# Nanobody variants against biotin--[acetyl-CoA-carboxylase] ligase

The target was biotin--[acetyl-CoA-carboxylase] ligase from Actinomycetota.

Target sequence: MEKRMPADLLDASAISHALPGSYWRVSTISEATSTQELLRTSNPSHGDVLATEFQSAGRGRLDRSFEAERSTALLFSLFIKPRITQERWSFIPLLAGLSVVQVLNSLCESNKFFTKWPNDILINEKKISGMISEVCGDGIIVGIGINTTMSRAQLPVSSATSVLIELGIVLNRNELLAEILRQFSQNLADWESGRDFLAEYTSLSSTINREVKAIAPDGVEAIGTALGVDESGALLLSDQQIIRVGDLLHLR

Starting nanobody, numbered sequentially along the chain: QVQLQESGGGLVQAGGSLRLSCAASGSTSSIYKMGWYRQAPGKEREFVAAILVFDFRMYRDSVKGRFTISRDNAKNTVYLQMNSLKPEDTAVYYCAAILRRGVDYTKYWGQGTQVTVSS

The predicted pose of the binder on its target:
Amino acid sequence: MEKRMPADLLDASAISHALPGSYWRVSTISEATSTQELLRTSNPSHGDVLATEFQSAGRGRLDRSFEAERSTALLFSLFIKPRITQERWSFIPLLAGLSVVQVLNSLCESNKFFTKWPNDILINEKKISGMISEVCGDGIIVGIGINTTMSRAQLPVSSATSVLIELGIVLNRNELLAEILRQFSQNLADWESGRDFLAEYTSLSSTINREVKAIAPDGVEAIGTALGVDESGALLLSDQQIIRVGDLLHLR
Amino acid sequence: QVQLQESGGGLVQAGGSLRLSCAASGSTSSIYKMGWYRQAPGKEREFVAAILVFDFRMYRDSVKGRFTISRDNAKNTVYLQMNSLKPEDTAVYYCAAILRRGVDYTKYWGQGTQVTVSS
């Protein structure tokens, strides 16, 4: 089996030049235990971003690992201090996911990328990105992994995919990161100023208007049609059910 | 408005090389991305390569390593150097310029230039 060459190595100077006048401070390293852990323990400032070619202990949700061959995924964490009350911060992961979908559709000139509530991005019903978030001091750290050039043999599960597999495009990770940061900072500022993102989130969701099963951490299940999300990012199901946390299965 | 003029197509034997040029004119200051697409008979137009305003480059997997995109900002011209050409590279090659305004974009197309690779 022929090994795929990585697109481009991460280059913090190139990324920074593509973000003139922004508050983002991008650092890249060739290898990390986890960008999420390293950034959290670095006492970060608003706008700090850490990206890496490889994570030896990548984190996913619910103590799962995230695994990627060197340079086959865009792996980064960012820290922000939102200028809005902390009760509203639970929407930030959805806003980040929305921003990534907007960028992927634009760069790839596609209409096939969608969010899956709460933290995933899909193309052709397969996972191409995941994210985690955590409060850190007076801000929030968001960690994002996007499968750019993984081959089928390099993917950990059959329900995952990559931009290369689905579209045949070798996406530039430096440009992808720069565009995500630009779009997210713009969406964040608009959201902080009171802009309503619920309709736009719904339009780019693979979850809304589908029959779903939500599974709480204690195993309790809720089944219904996903009707939308509220301002806190909670999923609204039929029969007035509100889901704030859990795993989600698309049933149809 | 942006106008795009392609040149450099033609007939070449497999293993050969061609260099395509695309000169942009008109309201070029808003161009976010310029690139090349191709369309073989009976197939959909497909992405080949692009270069962005900060010289980030993107390639279709099947051409990476064989094709190189570059730009001359003084002439508002992008080039596609196509090496190790194969019969499956035969297509009409279209230049495109993408202007981005917020979350929307507008794409302008050239008229196309034929590339034919004989075996």

All structures, and the effects judged from their interfaces, were computed rather than measured.

## 1. Y59->T

In the binder's CDR2, Y59 made a backbone-to-backbone hydrogen bond with target V170. Y59->T was predicted to be deleterious relative to the start. The mutant could not be placed reliably on the target. Threonine can make the same backbone bond, so the aromatic ring may have helped position this stretch of chain.

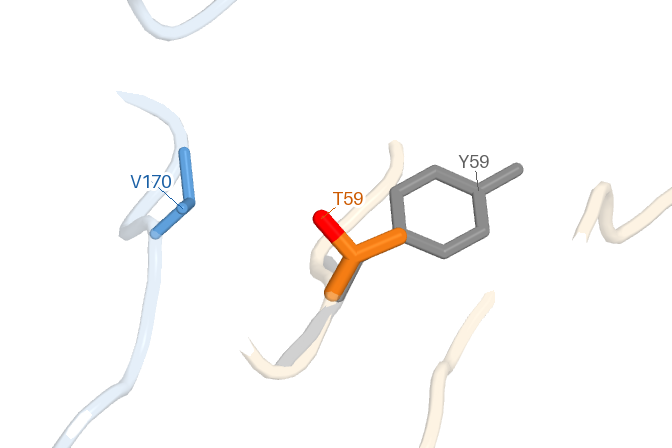
Y59->T near target V170, with the old side chain in gray, the new one in orange and target residues in blue. In every panel, a dashed line is a polar contact in that particular model; the text counts only contacts that most of the models share.

## 2. Y105->M

Y105->M replaced a CDR3 tyrosine that only grazed target S106. The mutant was a poorer predicted binder than the start. Its placement was uncertain, and so faint an original contact did not explain the loss.

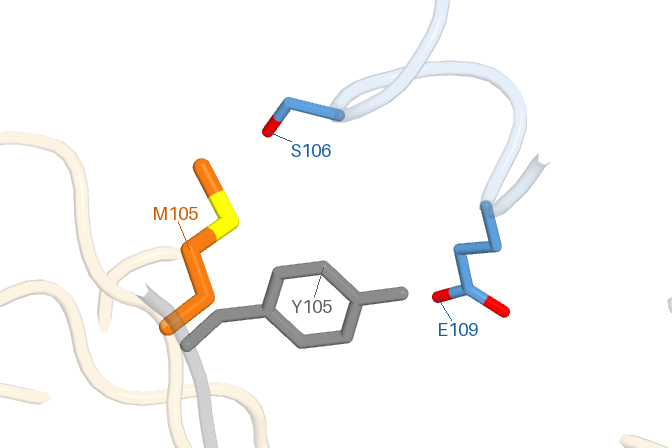
Y105->M beside target S106 and E109.

## 3. F56->Y

F56 in CDR2 lay against target A14, A18, N172, N174 and E175, and F56->Y added a hydroxyl to its ring. Predicted affinity was far lower than for the start. No dependable binding mode emerged. The site may have lacked room for the hydroxyl, or buried it without a hydrogen-bond partner.

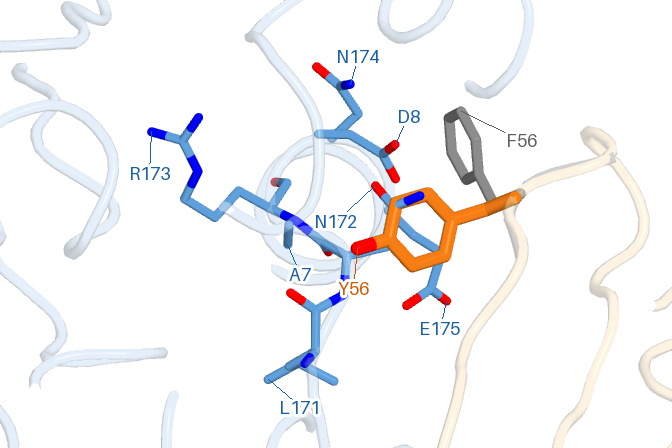
F56->Y, overlaid on the earlier design's pose, with target residues including N172, N174 and E175.

## 4. Y32->I and F54->Q

Y32->I changed a CDR1 residue that hydrogen-bonded to target E175 and rested on E179. F54->Q changed a CDR2 ring that covered target H17, A18 and P20. The pair greatly underperformed the start in silico. The model found no convincing complex, perhaps because both aromatic contacts were removed, though neither mutation was tested alone.

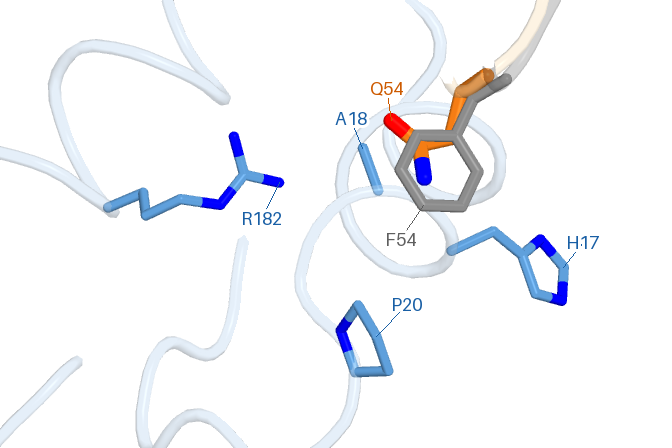
F54->Q with target H17, A18, P20 and R182.

## 5. F54->D and F56->N

F54->D and F56->N replaced the two CDR2 phenylalanines that met at target A18 and together reached from P20 to E175. By the model, this mutant was much less likely to bind than the start. Its contacts could not be assigned with confidence. Small polar groups were probably poor substitutes for rings covering the alanines of the target helix.

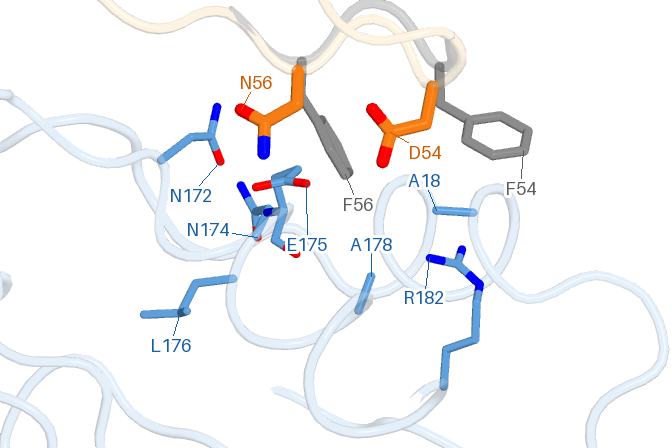
F54->D and F56->N, overlaid on the earlier design's pose, near target A18, N172, N174, E175 and R182.

## 6. Y32->R and K33->L

Y32->R and K33->L altered neighbors in CDR1. Y32 had contacted target E175 and E179, while K33 had formed a salt bridge with target E109 and a hydrogen bond to the L107 backbone. The combination was predicted to be strongly deleterious against the start. It gave no trustworthy pose. Leucine cannot make either of lysine's polar interactions, a plausible cost, although the arginine may also have contributed.

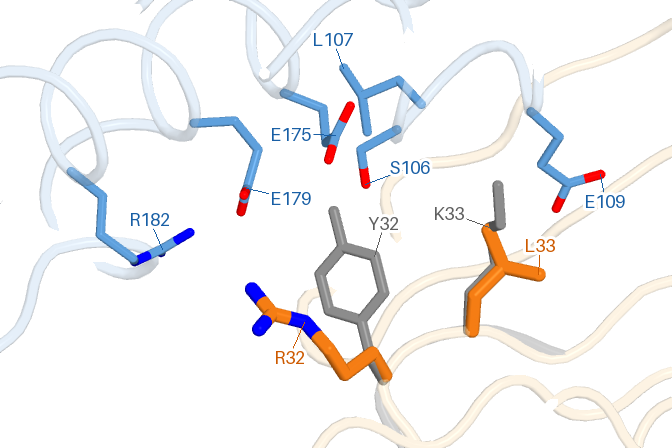
Y32->R and K33->L, overlaid on the earlier design's pose, near target L107, E109, E175 and E179.

## 7. Y32->E and F56->N

Y32->E replaced the tyrosine on target E175 and E179, and F56->N replaced the ring between target A14, A18 and the N172 region. This was a far poorer predicted binder than the start, which remained the running best. The binding mode was unresolved. Repulsion between the new glutamate and the target's glutamates, lost ring packing, or both could have been responsible.

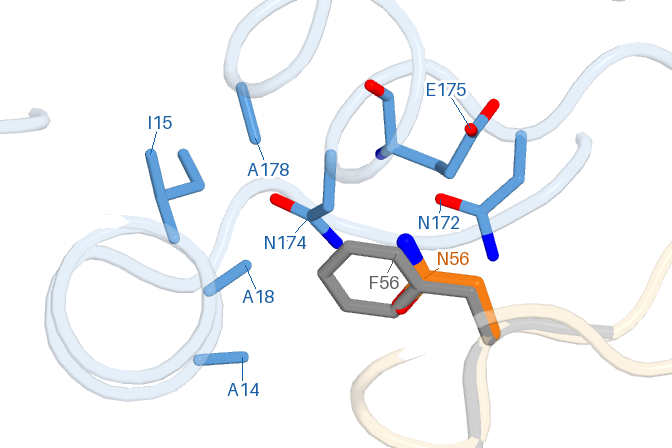
F56->N, overlaid on the earlier design's pose, near target A14, A18, N172, N174 and E175.

## 8. K33->R and Y59->W

K33->R changed the lysine that engaged target L107 and E109, while Y59->W changed the tyrosine whose backbone paired with target V170. The mutant outperformed the start in silico and became the running best.

R33 kept the hydrogen bond and salt bridge and also lay against target E109. W59 kept the backbone pairing and added packing against target V170. Binder K64 left V170 and hydrogen-bonded to the backbone of target M5. Larger side chains of the same chemical class probably extended the existing contacts, but the gain could not be assigned to either mutation.

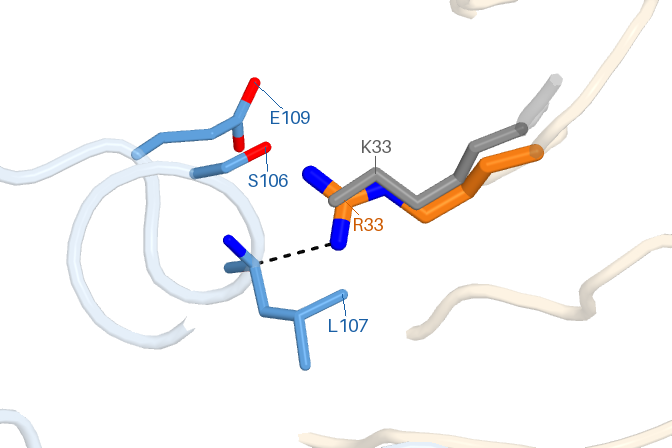
K33->R with target S106, L107 and E109.

## 9. F54->Y

In the running best, F54 rested on target H17 and A18. F54->Y was predicted to be beneficial and was carried forward. Y54 touched the same residues, and binder K64 lost its bond to target M5, so the contacts did not explain the gain. The same added hydroxyl had been very costly at position 56, suggesting that the tip of ring 54 had more room or more access to water.

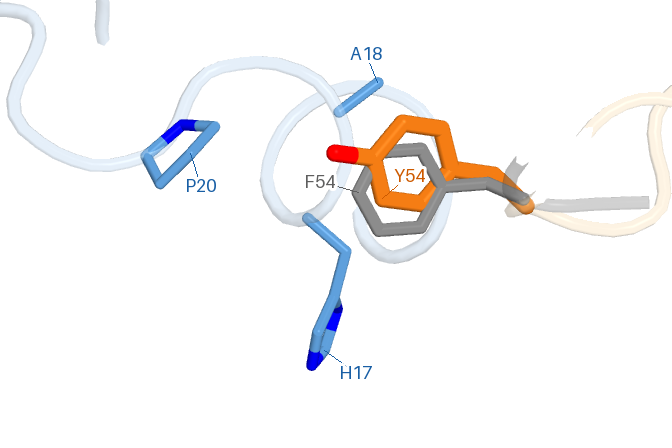
F54->Y with target H17, A18 and P20.

## 10. Y54->W and R57->N

Y54->W enlarged the ring on target H17 and A18. R57->N replaced a CDR2 residue whose backbone hydrogen-bonded to target N172. Predicted affinity fell below that of the running best, and neither mutation was kept. W54 retained both packing partners, whereas N57 only brushed target V170 and N172. The bulkier ring may have fitted less well, or asparagine may have suited the loop poorly; the two effects were not separated.

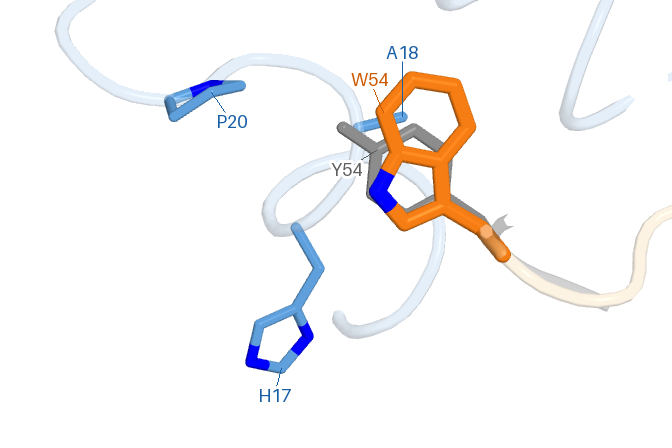
Y54->W with target H17, A18 and P20.

## 11. Y32->H and F56->G

Y32->H replaced a tyrosine now hydrogen-bonded to both target E175 and E179. F56->G removed the side chain lying on target A14, A18, N172, N174 and E175. The mutant underperformed the running best in silico and was dropped.

The binder shifted on the target. H32 made only marginal contact with target L107 and E179, and the G56 backbone hydrogen-bonded to target E175. Binder R33 moved its hydrogen bond from the backbone of target L107 to that of S106, while binder Y54 and M58 gained packing on target P20 and L107, respectively. These adjustments apparently made up for only part of what the original rings had supplied.

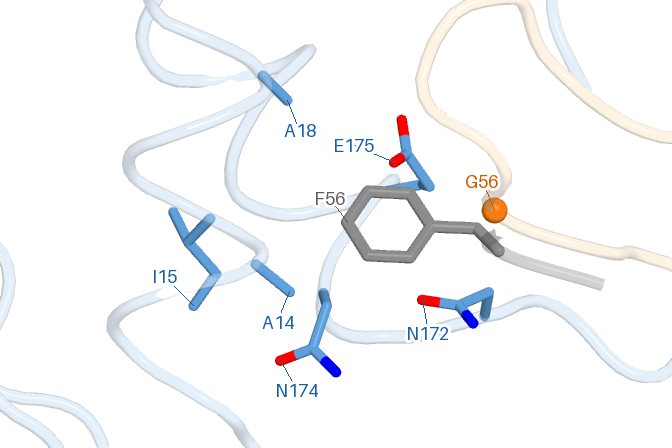
F56->G with target A14, I15, A18, N172, N174 and E175.

## 12. F56->S and M58->N

F56->S replaced the ring beside target A14 and A18, and M58->N replaced the CDR2 methionine resting on target L171. The model made this mutant far less likely to bind than the running best. It could not be docked with confidence, probably because two nearby hydrophobic contacts had been exchanged for short polar groups.

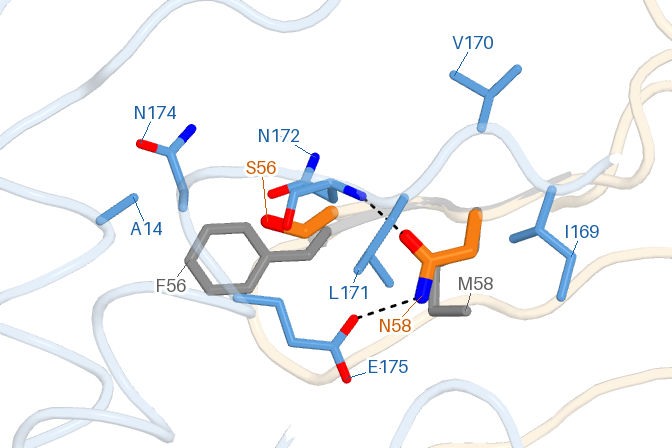
F56->S and M58->N with target residues including A14, L171, N172 and E175.

## 13. L52->N and R57->T

L52->N changed a CDR2 leucine pressed against target E175, and R57->T changed the residue whose backbone bonded to target N172. The mutant was a much better predicted binder and became the running best.

N52 hydrogen-bonded to target E175. T57 only skimmed target V170 and N172, and binder W59 lost its packing on V170. Giving a carboxylate a hydrogen-bond donor in place of a hydrocarbon neighbor was a plausible source of the gain, though threonine may have contributed. The bond from position 57 disappeared both here and in mutant 10, so it appeared dispensable.

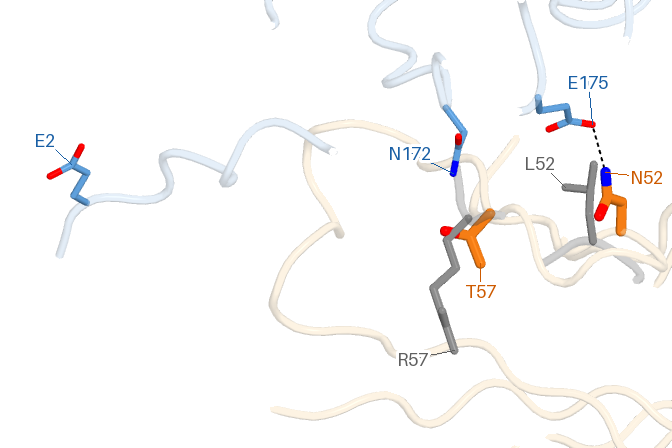
L52->N and R57->T with target E2, N172 and E175.

## 14. W59->F and Y105->K

W59->F shrank the residue paired with the backbone of target V170. Y105->K replaced a tyrosine that by now lay on target S106 and hydrogen-bonded to E179 and R182. Together they were predicted to be neutral, and the running best stayed unchanged.

F59 preserved the backbone pairing. K105 traded the tyrosine's contacts for a hydrogen bond to the backbone of target S106, and binder Y32 lost its bond to target E175. The new bond, which a methionine side chain could not have donated, may have offset some of the losses.

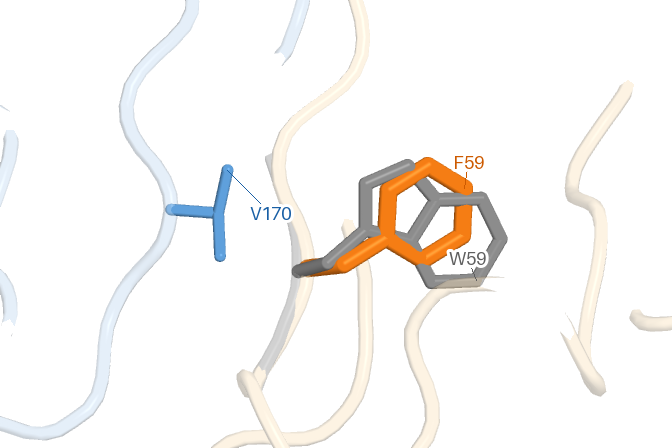
W59->F beside target V170.

## The best design and what the target favored

Mutant 13 was the best overall, with far higher predicted affinity than the start and a confidently modelled interface. It carried K33->R, L52->N, F54->Y, R57->T and Y59->W.

Final sequence: QVQLQESGGGLVQAGGSLRLSCAASGSTSSIYRMGWYRQAPGKEREFVAAINVYDFTMWRDSVKGRFTISRDNAKNTVYLQMNSLKPEDTAVYYCAAILRRGVDYTKYWGQGTQVTVSS

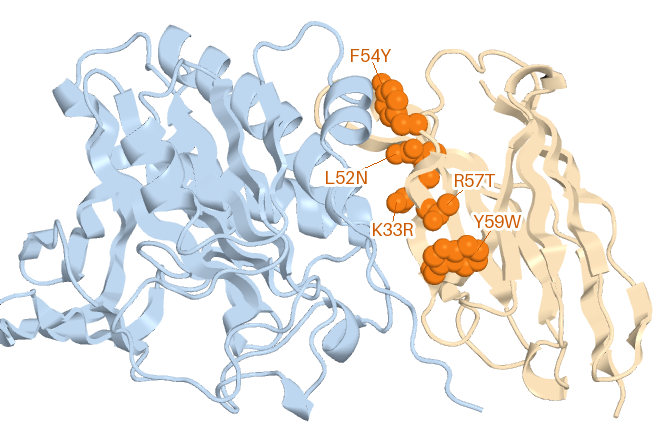
The final complex, with the target in pale blue, the binder in pale orange and side chains that differ from the start as orange spheres.

The predictions favored aromatic and hydrophobic packing from CDR2: phenylalanine at 56 between target A14, A18 and the N172 region, tyrosine at 54 on target H17 and A18, and methionine at 58 on target L171. Position 59, paired with the backbone of target V170, accepted several aromatic side chains.

Around the target's glutamates, they favored hydrogen-bond donors and positive charges. Binder Y32 and N52 met target E175, and binder Y32, R100 and Y105 met target E179. Binder R33, Y37 and K107 surrounded target E109. Of these, Y37, R100 and K107 were never varied.

The changes to avoid, by the model, were tyrosine at 56, threonine at 59 and methionine at 105, each tested alone in the starting design. Every double mutant that removed the ring at 54 or 56, or replaced Y32, also had lower predicted affinity, although those costs could not be traced to single positions.